# Shaping a Minibinder to a BamD-like Domain

The surface covered by this binder is a group of helices displaying aromatic and aliphatic side chains, bordered by polar and acidic ones. It belongs to an outer membrane lipoprotein BamD-like domain-containing protein from the Bacteroidota/Chlorobiota group. The 68-residue minibinder meets it mainly through its own helices 3 and 4.

Target sequence: MKSILFLACIVLATGCSRKTDDQYYEDAVEAQKGQEDDEAIELFQEMIKEYPQSPRVPEALYALGSLFQDRKKDFPKAIEMYKRIGEQYPDHATASNALFMVGFINNNELKNVDAARAAYEEFLKKYPSSPLVESARFELANLGKEPAELLKSTEEQRTVR

Starting binder: MKEEILKELLKLAKKYADSPEELEEYKKNKNDPLYPYEFYRKKVSKDPESLQFVYQYIEEVAEEEEEE

Predicted complex (target, then binder):
């Protein structure tokens, strides 16, 4: 009787060949560093699917958001990943950066000034000690401006008067 | 001040450029204040805190134009 239980424990230990959450995460980060973007995305997504309770999920969501934003230019998916962090992990270290990225993408890529304003205002309210506070204020002061307007808007405002 | 900010931006461009060709293009255009801004917005998720150097550069260029 005890020999069968002992053999079952051994078989279970030797049968655990699938990746852990840490192995998924480490492999995904390595793929990302190698600019293997599709592989990195797949590994982060599989990690979250297999280990939805992993403490690494907020970091994997942030990495997915970054890959969709910077590599894929899939801004709706990037925002979805970043928003999941704020909704499910509001106190995690990535949450403030993720909310900043939602504002940044809405203003600078999607030209959705109303959504950008909402995200930056929420950021300043929830994360007033973040290193990004001054950057968020800069973005709010310049919402909807094209890059060239950043150099000329003060002079044009003066001449209108 | 403007030279010091440009040196910081060049250090970050060396870190974040995807290729030697992208870095060389940056070096050719870095004195156009819109070029570092456009370069850096594509990298922002990796280091959002470095945006402050781009914003400082834009503000200093705008101040110089106003003083004339």
């Amino acid at each position: 009787m005890k020999s069968i239980l002992f053999l079952a424990c051994i078989v279970l230990a030797t049968g655990c060949s699938r990746k852990t959450d840490d192995q998924y995460y480490e492999d995904a980060v390595e793929a990302q560093k190698g600019q293997e973007d599709d592989e990195a995305i797949e590994l982060f997504q599989e990690m979250i699917k297999e280990y939805p309770q992993s403490p690494r999920v907020p970091e994997a969501l942030y990495a997915l958001g970054s890959l969709f934003q910077d590599r894929k230019k899939d801004f709706p998916k990037a925002i979805e990943m970043y928003k999941r962090i704020g909704e499910q992990y509001p106190d995690h270290a990535t949450a403030s950066n993720a909310l900043f990225m939602v504002g940044f993408i809405n203003n600078n890529e999607l030209k959705n000034v109303d959504a950008a304003r909402a995200a930056y205002e929420e950021f300043l309210k929830k994360y007033p000690s973040s290193p990004l506070v001054e950057s968020a204020r800069f973005e709010l002061a310049n919402l909807g401006k094209e890059p060239a307007e950043l150099l000329k808007s003060t002079e044009e405002q003066r001449t209108v008067r | 001040m403007k030279e010091e900010i440009l040196k910081e931006l060049l250090k970050l461009a060396k870190k974040y450029a995807d290729s030697p060709e992208e870095l060389e293009e940056y070096k050719k255009n870095k004195n156009d204040p819109l070029y570092p801004y456009e370069f850096y917005r594509k990298k922002v998720s990796k280091d959002p805190e470095s945006l402050q150097f781009v914003y400082q550069y834009i503000e200093e260029v705008a101040e110089e134009e106003e003083e004339e």

All structures and outcomes are computed rather than measured, with each effect judged by comparing predicted interfaces. Every round mutates the best design so far, called the reference, and only a variant that ranks higher replaces it. Residues belong to the binder unless identified as the target's.

## The edges of the interface

Round 1 introduces D18N/P33T/L34P, and the variant ranks lower than the starting design. In the reference, Pro33 and Leu34 rest against target Leu151, and Leu34 also covers target Pro147 and Ala148. The variant cannot be placed reliably. Proline at 34 may shrink this hydrophobic contact and distort helix 3, although its effect is not isolated.

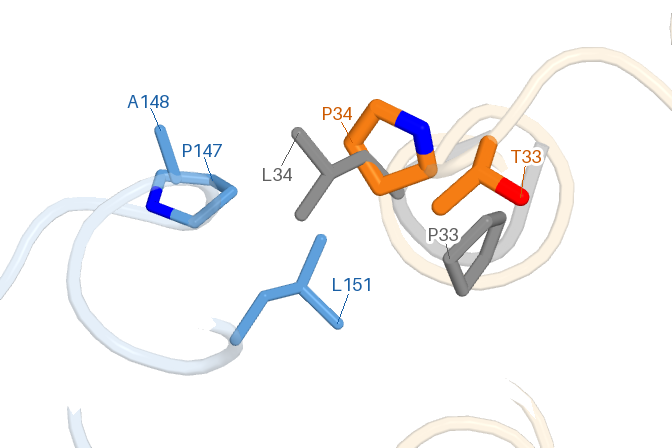
L34P and P33T beside target Pro147, Ala148 and Leu151, with old side chains gray, new ones orange and target residues blue. Here and below, any dashes link polar atoms that lie close in one sampled model; the text counts only contacts that most of the models share.

In round 2, E49F/E66A ranks higher and becomes the reference. Phe49 lies against target Pro131 and Leu132 as Glu49 does, and a ring plausibly suits these nonpolar neighbors better than a carboxylate. Ala66 gives up a salt bridge to target Arg158, while Ala62 gains contact with target Thr154, so either mutation could contribute.

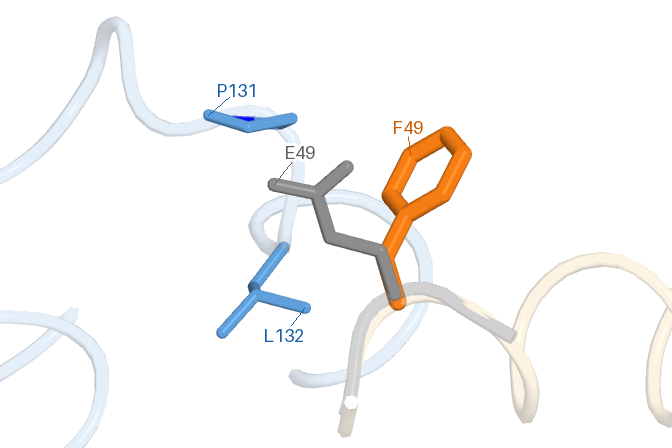
E49F beside target Pro131 and Leu132.

Round 3 tries F49W/E59R/E63K, which ranks lower. Tryptophan keeps target Pro131 but loses target Leu132, suggesting that the larger ring fits less well. Both replaced glutamates touch target Arg158 in the reference, whereas their positively charged successors hardly engage the target.

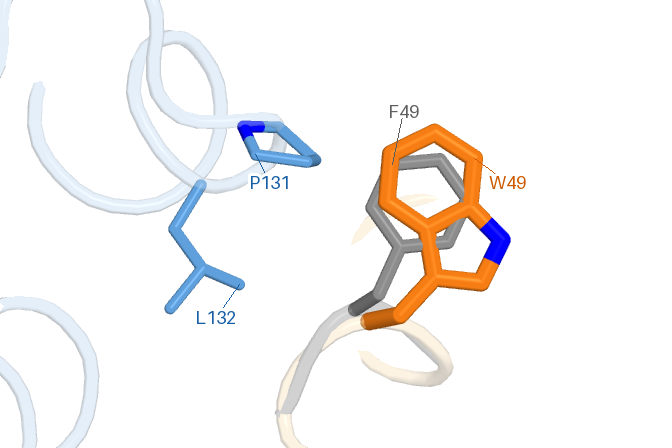
F49W beside target Pro131 and Leu132.

## The central face of helix 4

With Y55R/A62E, round 4 ranks far lower. Tyr55 normally lies on target Ser135 and Phe138 and hydrogen bonds to target Glu139, while Ala62 touches target Thr154 and Glu155. No dependable complex emerges. Losing the aromatic ring and bringing two glutamates together are both possible causes.

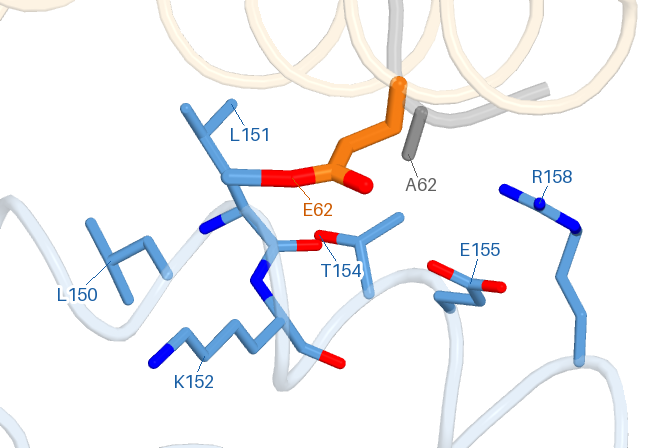
A62E near target Thr154, Glu155 and Arg158.

L51F/Y55I ranks lower in round 5. Leu51 spans target Phe100 and Phe104, but here Phe51 reaches only the latter. Ile55 retains target Phe138 and loses the other partners of tyrosine. Both replacements are hydrophobic, so shape appears to matter too.

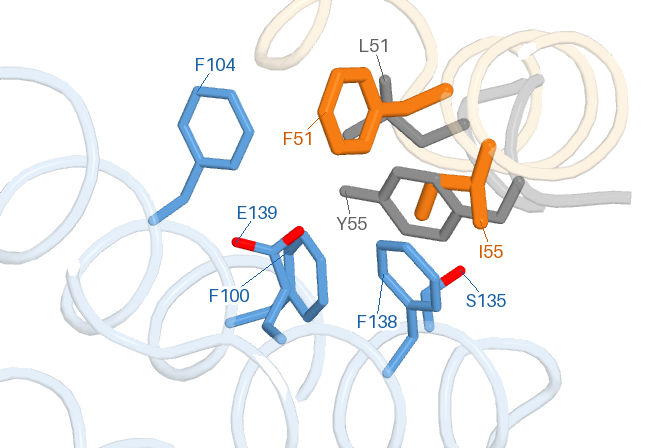
Y55I and L51F among target Phe100, Phe104, Ser135, Phe138 and Glu139.

Round 6 combines E38D/L51R/I58V and ranks lower. Arg51 forms a salt bridge with target Glu139 but leaves target Phe100. The shorter Val58 only grazes target Leu150 and Leu151, and Asp38 loses a marginal contact with target Pro147. The new ion pair apparently cannot offset the thinner nonpolar packing.

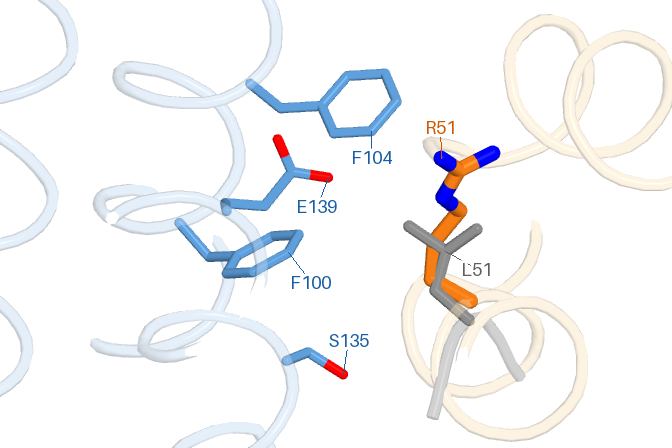
L51R among target Phe100, Phe104, Ser135 and Glu139.

## Helix 3 and the turn into helix 4

The round 7 variant, V44G/S45R/A62L, ranks far lower, and its position on the target is uncertain. In the reference, Val44 covers target Met101 and Phe104, while Ser45 nestles against target Ser66 and hydrogen bonds to target Tyr62 and Asp70. Glycine removes a packing side chain and tends to loosen helices, and arginine may be too bulky for the serine's site.

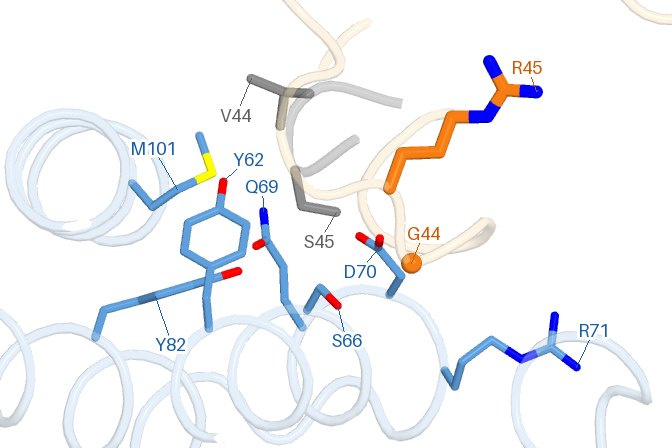
S45R and V44G, laid onto the reference pose, near target Tyr62, Ser66, Asp70 and Met101.

Round 8 makes P48G/Y55E/E65P and ranks far lower. Pro48 ordinarily fits against target Asn97, Phe100 and Leu132, a surface that glycine has no side chain to cover. Glu55 would put an acid near target Glu139, and Pro65 could disrupt helix 4. Without a trustworthy model of the complex, these explanations remain tentative.

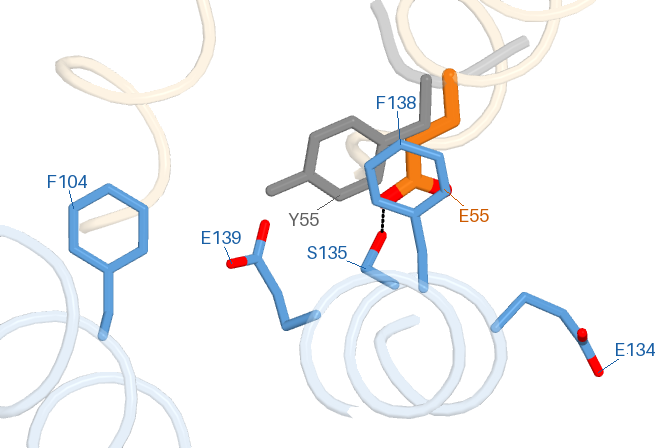
Y55E near target Glu134, Ser135, Phe138 and Glu139.

In round 9, S45A/L51R ranks lower. Ala45 preserves the backbone hydrogen bond with target Tyr62 but lacks the hydroxyl that bonds to target Asp70. Arg51 again trades target Phe100 for a salt bridge with target Glu139. Either loss could account for the result.

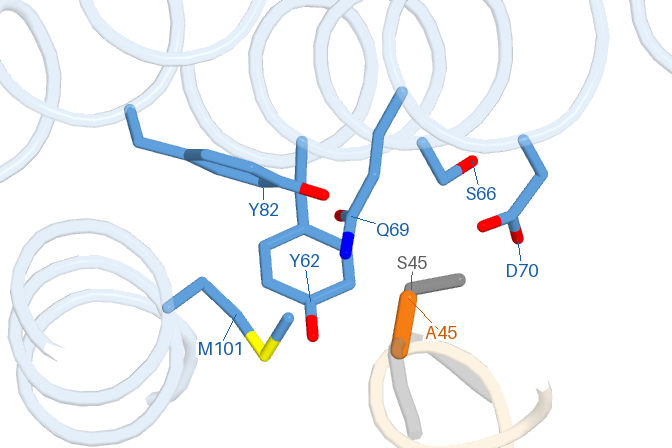
S45A near target Tyr62, Ser66 and Asp70.

Y37E/R41D/L51F, in round 10, ranks far lower and yields no convincing arrangement of the two proteins. In the reference, Tyr37 hydrogen bonds to target Asn108 and touches target Pro147 and Leu150. Arg41 lies along target Phe104 and pairs with target Glu109. Acids probably suit these nonpolar contacts poorly, and Asp41 could turn attraction into repulsion.

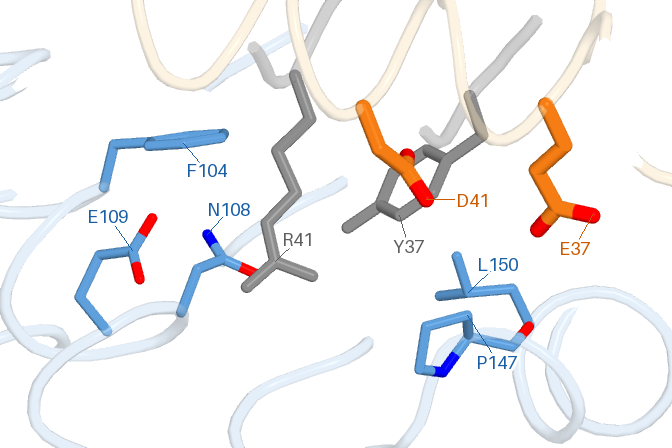
Y37E and R41D, laid onto the reference pose, near target Phe104, Asn108, Glu109, Pro147 and Leu150.

Round 11 brings P36V/Y37V/Q52F, which ranks higher, and all three mutations carry forward. Where Gln52 only brushes the surface, Phe52 rests on target Glu134 and makes a backbone hydrogen bond with target Ser135. Val37 gives up most of the tyrosine's contacts, but Arg41 takes over target Asn108 and Pro147, leaving its salt bridge. The smaller residue may make room for the arginine. Position 36 has no lasting contact before or after, and no single mutation can be credited.

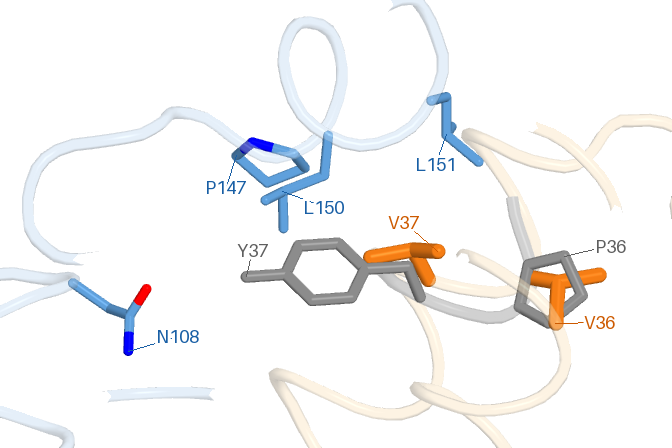
Y37V and P36V with target Asn108, Pro147, Leu150 and Leu151.

## Around target Phe138 and the polar patch

In round 12, Y55L/A66W ranks far lower. Neither new side chain holds a contact, and the binder shifts, drawing Pro48 and Leu51 away from target Phe100. Since Ala66 has only a glancing contact to lose, removal of the tyrosine is the likelier cause.

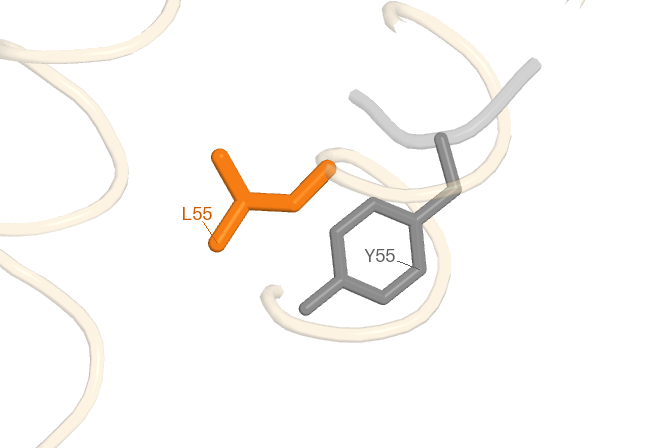
Y55L, with the old binder laid onto the new pose and no target residue close enough to draw.

Round 13 tests S45D/F52L/E59D, and the design ranks far lower. Asp45 hydrogen bonds to target Ser66 but sets a negative charge beside target Asp70, the serine's former partner. Leu52 scarcely reaches target Glu134 and Ser135, and Asp59 loses target Phe138. Repulsion and reduced packing may add together.

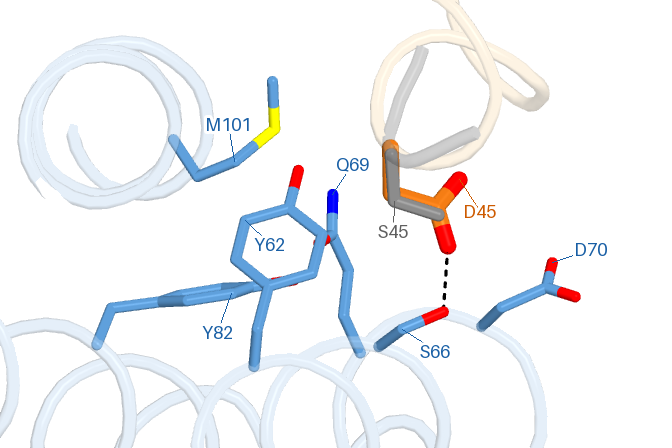
S45D near target Tyr62, Ser66, Gln69 and Asp70.

E59K/E68Q ranks higher in round 14 and gives the next reference. Lys59 touches target Phe138 just as Glu59 does, and residue 68 remains free of the target, so their direct contacts do not explain the gain. Nearby, Glu65 acquires a hydrogen bond to target Ser153, and Ala66 meets target Gln157 and Arg158.

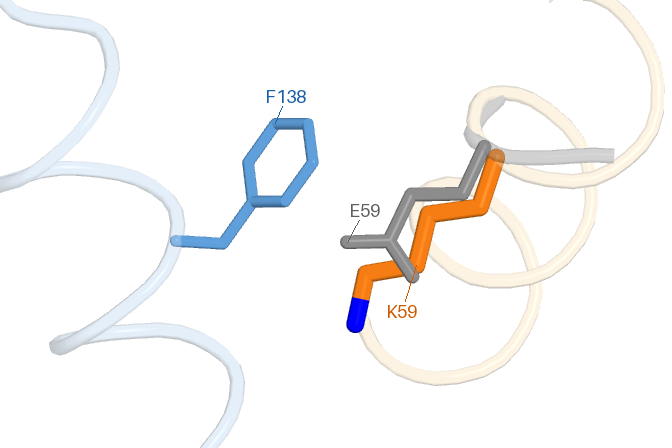
E59K beside target Phe138.

Round 15 introduces L10E/Y40Q/L51F, which ranks higher and is kept. Phe51 holds target Phe100 and Phe104 and extends to target Ser135, Phe138 and Glu139, while Tyr55 loses its hydrogen bond to that glutamate. Asp18 also gains a salt bridge with target Arg71. Positions 10 and 40 stay off the interface, making the broader aromatic packing an attractive but unproven explanation. L51F also occurs in the lower-ranking variants of rounds 5 and 10, where accompanying mutations may mask or prevent a benefit.

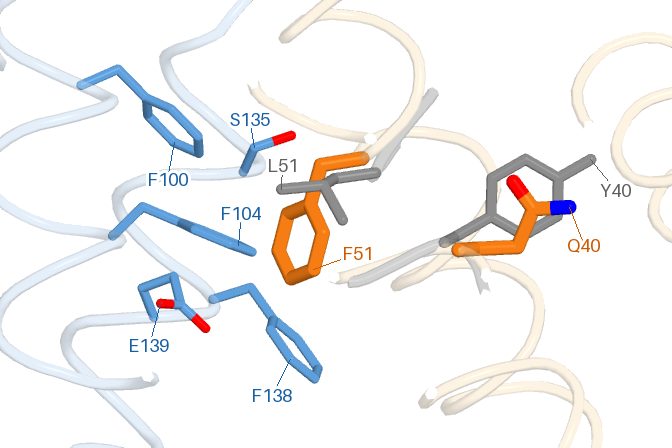
L51F and Y40Q with target Phe100, Phe104, Ser135, Phe138 and Glu139.

With E38W/F49Y/Y55K, round 16 ranks far lower, and the binder has no reliable placement. In the reference, Glu38 touches target Pro147, Phe49 covers target Pro131 and Leu132, and Tyr55 lies across target Glu134, Ser135 and Phe138. Any of these sites could suffer, although the result agrees with every other replacement of Tyr55.

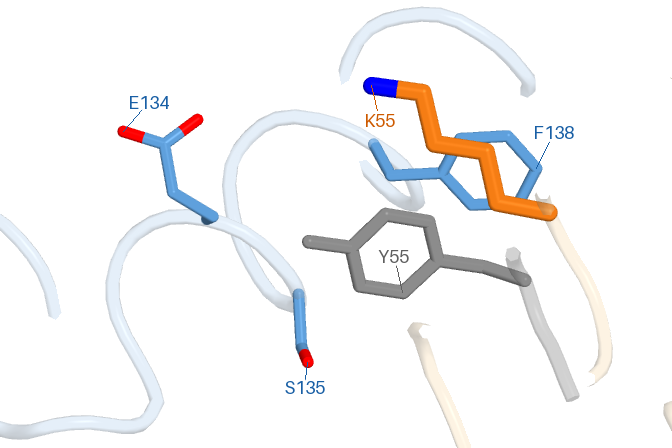
Y55K near target Glu134, Ser135 and Phe138.

## The interface as a whole

The best design is the round 15 variant, carrying L10E/P36V/Y37V/Y40Q/E49F/L51F/Q52F/E59K/E66A/E68Q. It ranks far higher than the start, and its interface is predicted with confidence.

Final binder: MKEEILKELEKLAKKYADSPEELEEYKKNKNDPLYVVEFQRKKVSKDPFSFFFVYQYIKEVAEEEAEQ

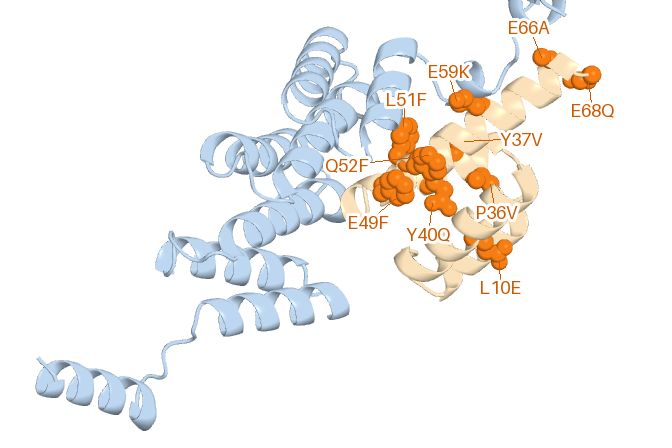
The final complex, with the target pale blue, the binder pale orange and side chains that differ from the start as orange spheres.

The predictions favor an aromatic face on helix 4: Phe49 against target Pro131 and Leu132, Phe51 among target Phe100, Phe104 and Phe138, and Tyr55 across target Ser135 and Phe138. The tyrosine's ring seems more important than its hydrogen bond, which the best design lacks. Phe52 belongs to a favored combination, though its contacts do not persist. Around this center, nonpolar Val44 and Pro48 cover target Met101, while Leu34, Val37 and Ile58 gather around target Leu151.

Among polar positions, the predictions favor a small hydrogen bond donor at 45, facing target Asp70, arginine at 41, reaching target Asn108, and a long side chain such as lysine at 59. They disfavor designs that replace Tyr55, put acids at 37, 41 or 45, or place arginine at 45 or 51, as well as those with glycine at 44 or 48 or proline at 34 or 65. Because every round changes several residues, these preferences are firmest where the pattern recurs, above all at Tyr55.